# Reshaping a nanobody against a Bacteroidota lipocalin-domain protein

The target was a lipocalin/cytosolic fatty-acid binding domain-containing protein from Bacteroidota.

Target sequence: MKSFSITLFIMLSLIACSPTTKLPTVSELDITKYAGTWYEIARFNHRFEKDLECVTATYTLLENGKIEVLNKGHLIADNTKIKEIVGKAWVADVEFPGQLKVQFFWPFAAPYYVFYLDSNYQTALVGTPSRGYFWMLSKTPTIEETTYNQLVEIAKQNGFDTSKLSKVKQNCK

Starting nanobody, numbered sequentially rather than by an antibody scheme: EVQLVESGGGLVQAGESLRLSCAASGSLSDFLAAGWYRQPPGKQREGVAAIDKDLETGYAESVKGRFAISKANAKNTVYLQMNSLRPEDTAVYYCKVLKDDVDYWGQGTQVTVSS

Here is the predicted structure of the unmutated complex.
């Protein structure tokens, strides 16, 4: 079973020690306010992003109600080189507006759970139900240290292993 | 950096089968996903089948139960088995892979299904 369906059974293999608790998500999310460019302040490193800095995600509301996703980053080894990927996102169930799907390679979609969003849409915490993926997002390229520390505590309280956090450089030209 | 070469297309009668192959330069185990797209005459390119790094598969509704995608890592090759072919399956078929957030495309192979 553990090698059978990695996206599904990685989350099930964590149950062998204790069940992964449900990740509560924001009860409201106004896509028109969420749209625009977000800076990645911190993340869990995975093979997609571990070599990137100055990472942004730009969300554009489409006429069909879906969201175009443009993820952009600069290679750490050579920050004049930019990597981009375009995908789509949508709310899978209107009763759970903070639970989105993101797709970069048809037909595969990954969960995008907004579990924290401040009332002014300036900072957000995004992750997966397994807590294996995490992003700290901001509408500004830097945030106050006290705000950063508060967001880290919120992530910890929601079951994310904050020892895995990596801050992301955002001072590229 | 990644090169993809499709083969196995051709002209067949409705109801027959074809197997498409996509040979990749580099290791398939490094790809996050691989898939097949097709462009029917005068229409937009559409997804047909895909397989991810965990061997989970997905299919367009129009081909479910007739087409099967697989990969052989030892041969660095992605396959599309196409059974019970129909005239509407006529298209140029393209292989696509995702590696390091970059999409790579093959040149395409023509499949023509006559009634």
């Amino acid at each position: 079973m553990k090698s059978f369906s990695i996206t599904l059974f990685i989350m099930l293999s964590l149950i062998a020690c204790s069940p992964t608790t449900k990740l509560p998500t924001v009860s409201e999310l106004d896509i028109t306010k969420y749209a625009g460019t977000w800076y990645e302040i911190a993340r869990f490193n995975h093979r997609f992003e571990k070599d990137l800095e100055c990472v942004t995600a730009t969300y554009t509301l489409l006429e069909n109600g879906k969201i175009e996703v443009l993820n952009k980053g600069h290679l750490i080894a050579d920050n004049t080189k930019i990597k981009e990927i375009v995908g789509k996102a949508w709310v899978a169930d209107v009763e759970f507006p903070g639970q989105l799907k993101v797709q970069f390679f048809w037909p595969f979609a990954a969960p995008y759970y907004v579990f924290y969003l401040d009332s002014n849409y300036q900072t957000a915490l995004v992750g997966t139900p397994s807590r294996g993926y995490f992003w700290m997002l901001s509408k500004t390229p830097t945030i106050e240290e006290t705000t950063y520390n508060q967001l880290v505590e919120i992530a910890k309280q929601n079951g994310f292993d904050t020892s895995k956090l990596s801050k992301v450089k955002q001072n590229c030209k | 950096e990644v090169q993809l070469v499709e083969s196995g297309g051709g002209l067949v009668q409705a109801g027959e089968s074809l197997r498409l192959s996509c040979a990749a330069s580099g290791s398939l185990s490094d790809f996050l996903a691989a898939g097949w797209y097709r462009q029917p005459p005068g229409k937009q390119r559409e997804g047909v089948a895909a397989i991810d790094k965990d061997l989970e598969t997905g299919y367009a509704e129009s081909v479910k139960g007739r087409f099967a995608i697989s990969k052989a890592n030892a041969k660095n090759t992605v396959y599309l088995q196409m059974n019970s072919l129909r005239p509407e399956d006529t298209a140029v078929y393209y292989c696509k892979v995702l590696k390091d957030d970059v999409d790579y495309w093959g040149q395409g192979t023509q499949v023509t299904v006559s009634s």

Every structure and every effect on binding was computed, not measured.

## CDR1 and CDR2

The first candidate, A34→F + D52→S, ranked far worse than the starting design. Binder A34 had grazed target F105, and binder D52 had rested against target F108. No reliable complex emerged, so crowding by the new ring was only a possible cause.

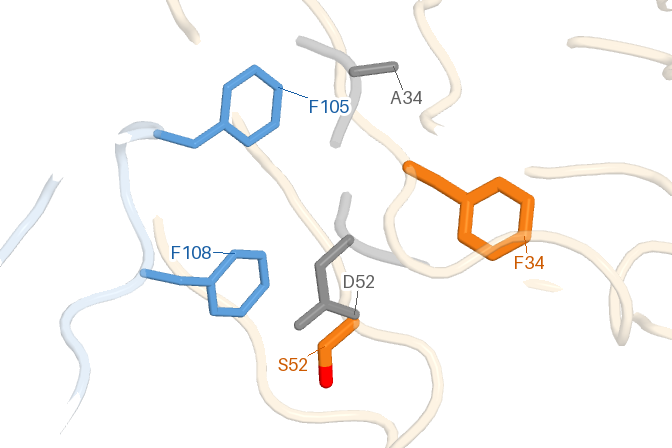
A34→F + D52→S near target F105 and F108, with old side chains gray, new ones orange and target residues blue. Throughout, dashed lines are the polar contacts of just the one model drawn; only those that persist from model to model count as bonds in the text.

D30→E + L32→T + A34→T was expected to hurt. The binder changed pose: position 30 lost its light touch on target R47, position 32 left target F48, and T34 brushed target F108 instead of F105. Threonine may have been too small and polar to replace leucine against an aromatic ring.

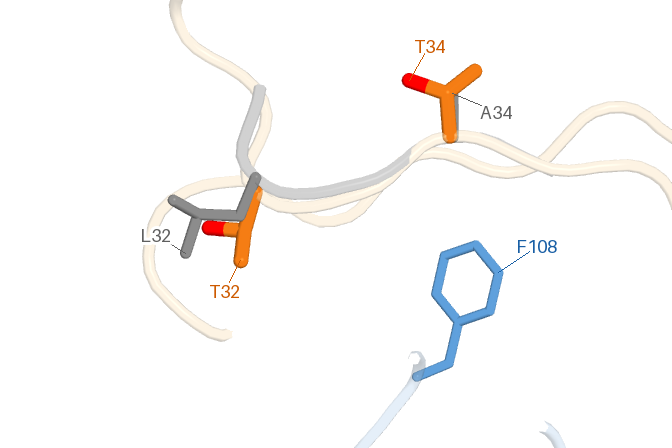
L32→T + A34→T near target F108, with the old binder superposed on the new pose.

A34→M + K53→I was predicted to be very damaging and gave no dependable pose. Binder K53 had made no stable contact, so suspicion fell on enlarging A34 beside target F105, although the two effects could not be separated.

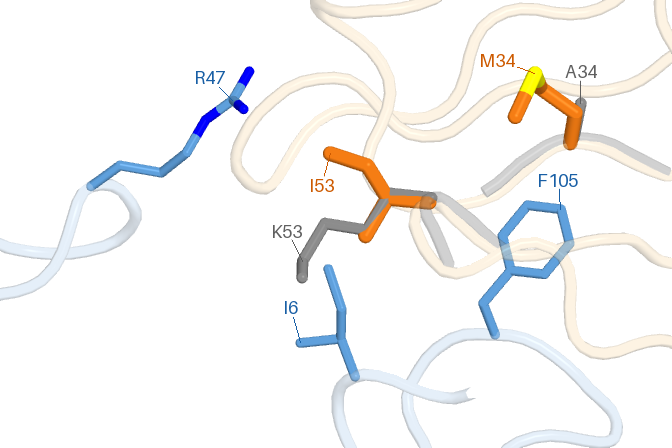
A34→M + K53→I placed on the earlier pose, with target I6, R47 and F105.

On its own, G35→L ranked far worse. The glycine had just reached target F105, and with leucine the binder could no longer be placed confidently. A branched side chain probably did not fit there.

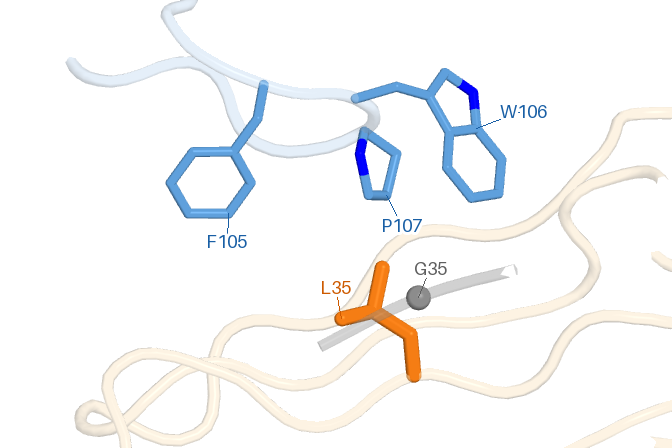
G35→L beside target F105, W106 and P107.

With L32→N + D52→V, the nanobody was predicted to bind more weakly. Valine preserved the packing on target F108, but asparagine let go of target F48, again suggesting that binder position 32 needed a hydrophobic side chain.

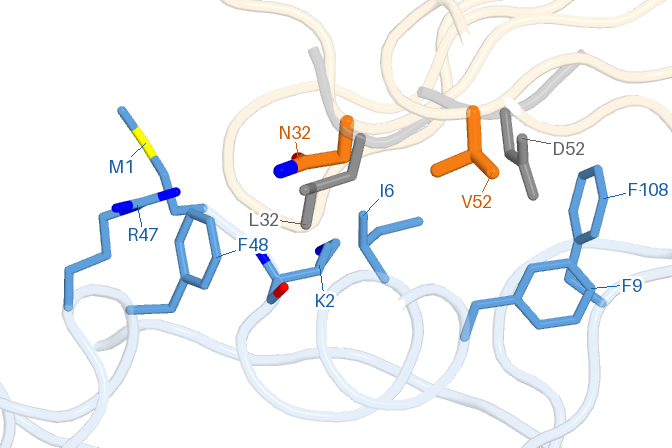
L32→N + D52→V with target residues including R47, F48 and F108.

A50→E + D54→I was expected to hurt badly, and no convincing complex formed. Binder D54 had lacked a steady partner, whereas A50 had sat against target F105 and F108. Burying a carboxylate between those rings would plausibly have been costly.

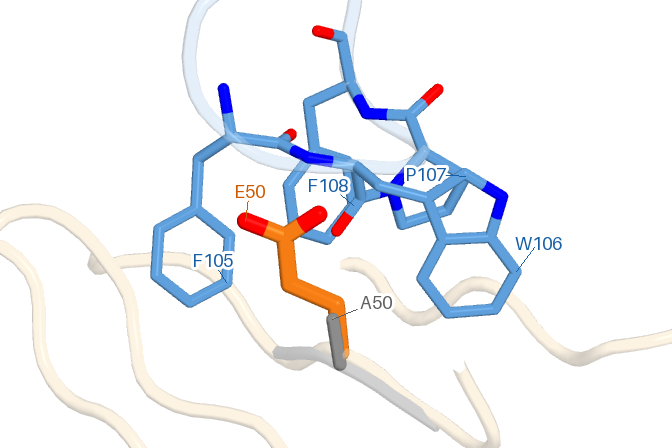
A50→E on the earlier pose, beside target F105, W106, P107 and F108.

## CDR3 and the target's strands

D101→F ranked better than the starting design and became the incumbent. The aspartate had packed only on target I85. The phenylalanine kept that contact and reached target loop residues F48, E49 and L52 and strand residues N71, K72 and K83. The ring probably paid off by covering hydrophobic groups and the aliphatic stems of polar residues. Elsewhere, binder D30 gained a salt bridge to target R47.

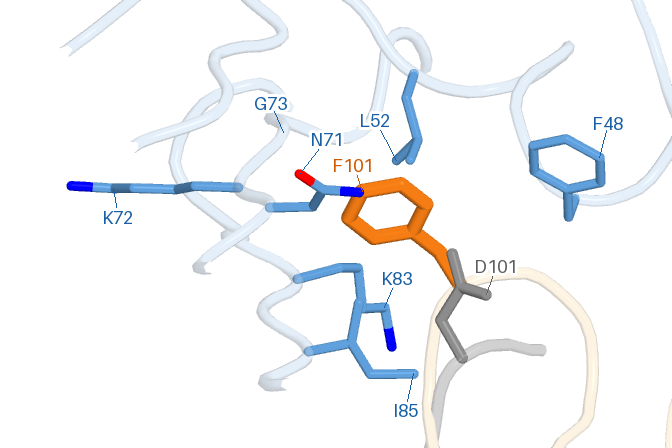
D101→F among target F48, L52, N71, K72, G73, K83 and I85.

Weaker binding was predicted for E56→I + G58→E + F101→V. Of the ring's target partners, valine retained only F48. Binder I56 still skimmed target F108, while binder E58 settled onto target P107 and F108. Binder Y37 and K96 even gained hydrogen bonds to the target backbone at W106 and F104, respectively, but these apparently could not make up for the missing ring.

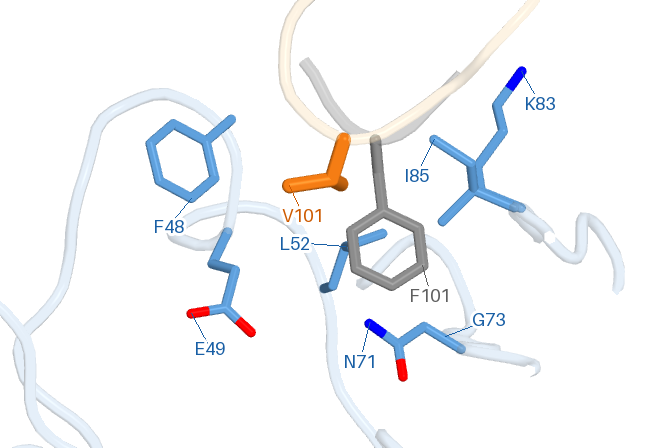
F101→V with target F48, E49, L52, N71, G73, K83 and I85.

D100→G + D103→F was predicted to be advantageous, and both substitutions were kept. Binder position 100 stayed marginal, near target F48. Position 103, previously without a stable contact, now lay against target I85, F104 and F105. That new hydrophobic packing was the likelier source of the gain, though it was not tested alone.

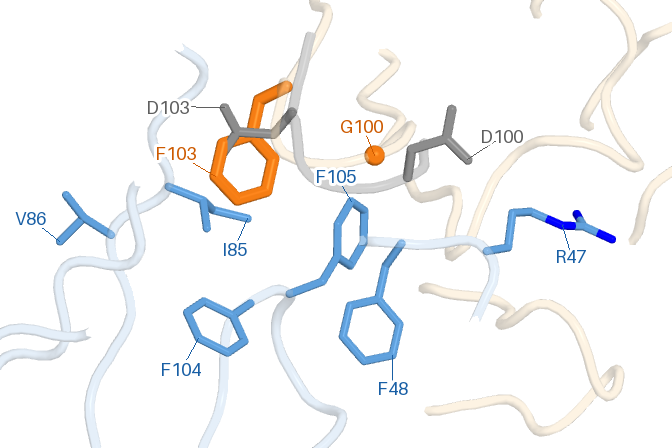
D100→G + D103→F with target R47, F48, I85, V86, F104 and F105.

## Around the target's aromatic loop and R47

F31→E + A33→Y + A50→L ranked far worse than the incumbent, leaving no trustworthy pose. Binder F31 had only brushed target R47, but both alanines had nestled against target F105 and F108. Larger side chains, even hydrophobic ones, may have taken the space those rings needed.

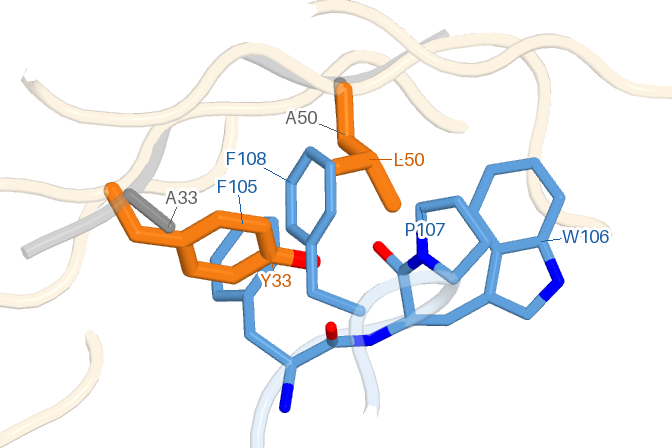
A33→Y + A50→L on the earlier pose, with target F105, W106, P107 and F108.

The S29→W + K96→Y candidate was predicted to bind much more weakly. Tryptophan kept the backbone hydrogen bond to target R47 and added packing there. Tyrosine, however, gave up the lysine's contact with target F105 and scarcely reached target W106. Binder L32 gained target F105, but binder A33 and A50 lost target F108 and F105, respectively, suggesting that the aromatic loop had been unseated.

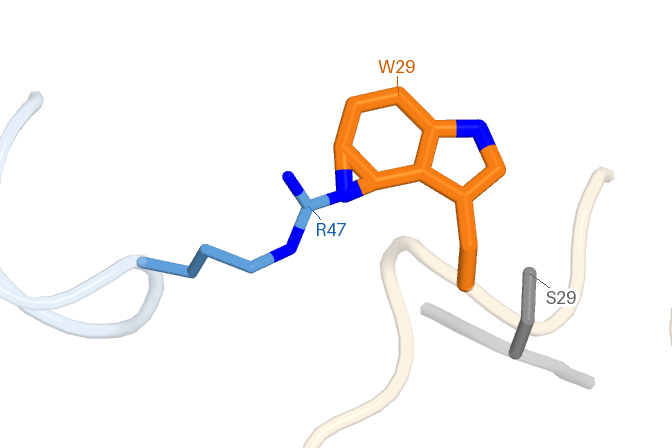
S29→W beside target R47.

A50→D + Y59→F was predicted to be severely damaging, and the binding mode became uncertain. Binder Y59 had made only glancing contact with target W106. The more plausible problem was a charge where binder A50 had met target F105 and F108.

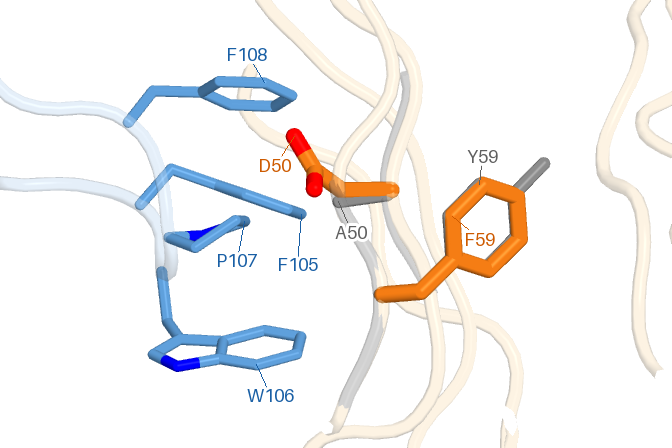
A50→D + Y59→F on the earlier pose, with target F105, W106, P107 and F108.

D52→N + V102→S was expected to help and gave the new incumbent. Asparagine packed on target F108 as aspartate had, serine loosened the contact with target K83, and binder F101 re-engaged target E49. A neutral amide might have suited the neighbouring ring better than a charge, but the contacts did not clearly explain the gain.

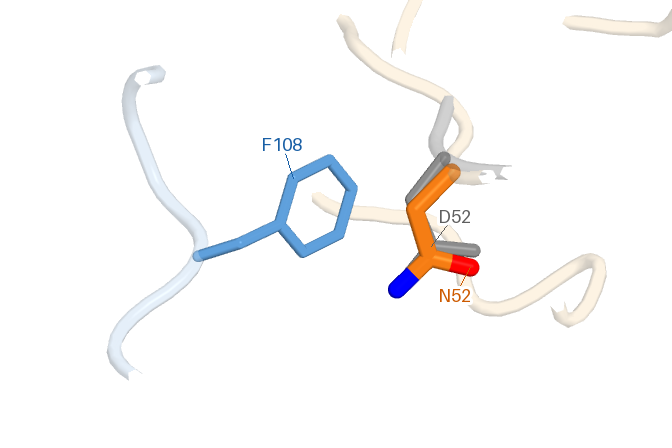
D52→N beside target F108.

S29→I + G35→D ranked worse. Binder position 29 kept its backbone hydrogen bond to target R47. The aspartate pressed on target F105, while binder A50 traded that residue for target W106. As with leucine earlier, a side chain at position 35 seemed to intrude on the space for the target's ring.

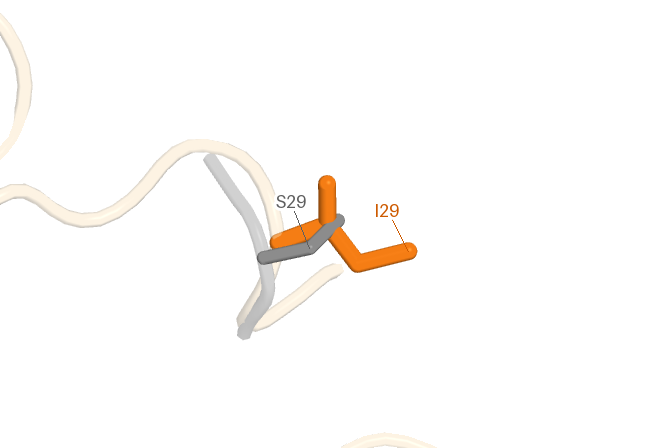
S29→I, with no target residue near enough to be drawn.

A33→F + A50→S + N52→F was expected to hurt greatly and yielded no reliable pose. All three original residues had packed on target F108, and the alanines also on target F105. Two added rings may have overfilled this surface, while serine put a hydroxyl into a nonpolar contact.

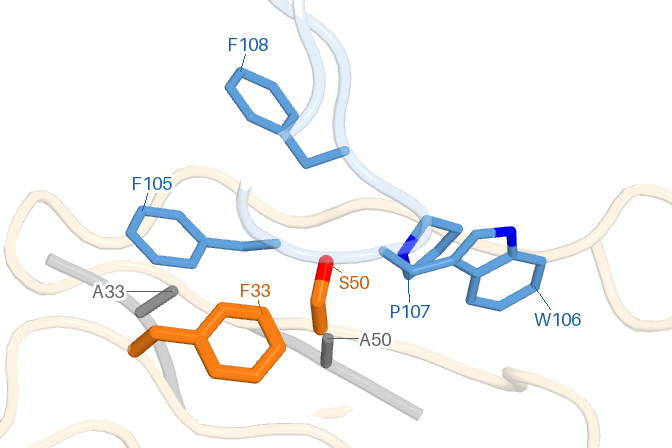
A33→F + A50→S with target F105, W106, P107 and F108.

## CDR1 and CDR3 around target F48

With D30→E + L32→I + L98→M, the nanobody was predicted to bind more tightly, and all three substitutions were carried forward. Binder E30 still only grazed target R47, and isoleucine preserved the packing on target R47 and F48. Methionine held target I85 and F105 and added F48 and F104, perhaps through its longer, flexible chain. Elsewhere, binder E1 formed a salt bridge with target K83, binder F31 made a backbone hydrogen bond to target R47, and binder F101 reached target V55. No single substitution could be credited.

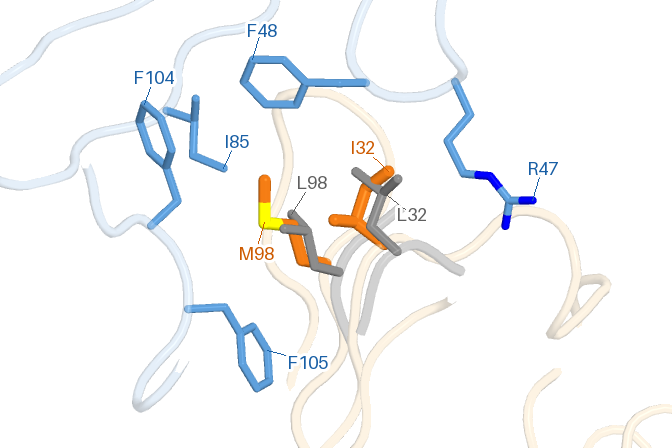
L32→I + L98→M with target R47, F48, I85, F104 and F105.

A34→Q + G100→V ranked far worse. Glutamine stayed at the fringe of target F105, valine packed on target F48, and binder F101 gained a main-chain hydrogen bond with target E84. However, binder E1 lost its salt bridge, binder F31 its hydrogen bond and binder I32 its packing on target R47. The added bulk may have eased CDR1 away from the target.

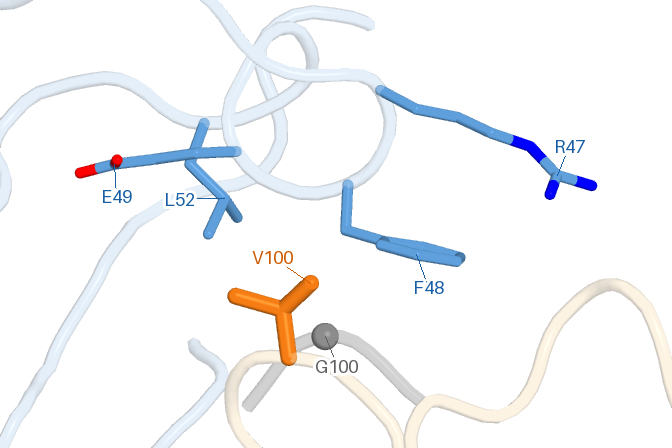
G100→V with target R47, F48, E49 and L52.

## The whole interface

The best design combined D30→E + L32→I + D52→N + L98→M + D100→G + D101→F + V102→S + D103→F, and it ranked far better than the starting nanobody, with a confidently modelled interface.

Final sequence: EVQLVESGGGLVQAGESLRLSCAASGSLSEFIAAGWYRQPPGKQREGVAAINKDLETGYAESVKGRFAISKANAKNTVYLQMNSLRPEDTAVYYCKVMKGFSFYWGQGTQVTVSS

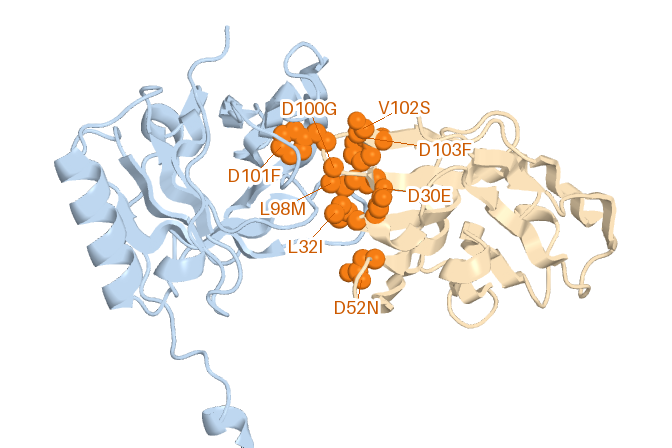
The final complex, with the target pale blue, the binder pale orange and side chains that differ from the start as orange spheres.

The predictions favored large hydrophobic side chains in CDR3. Phenylalanine at binder position 101, the only gain isolated by a single substitution, spanned the target's F48 loop and nearby strands, while binder M98 and F103 covered target I85, F104 and F105. In CDR1, they favored leucine or isoleucine at position 32 against target F48, with binder S29 and F31 holding target R47 through backbone hydrogen bonds. Binder E1 paired with target K83, and binder K53 lay on target R47 and hydrogen-bonded to target Y133.

Opposite target F105 and F108, the predictions favored leaving room: alanine at binder positions 33, 34 and 50 and glycine at 35, flanked by N52 and K96. Every candidate that added bulk, polarity or charge at those four small positions ranked worse, although only position 35 was tested alone. Such additions were the main thing to avoid, along with polar residues at binder position 32 and loss of the ring at 101.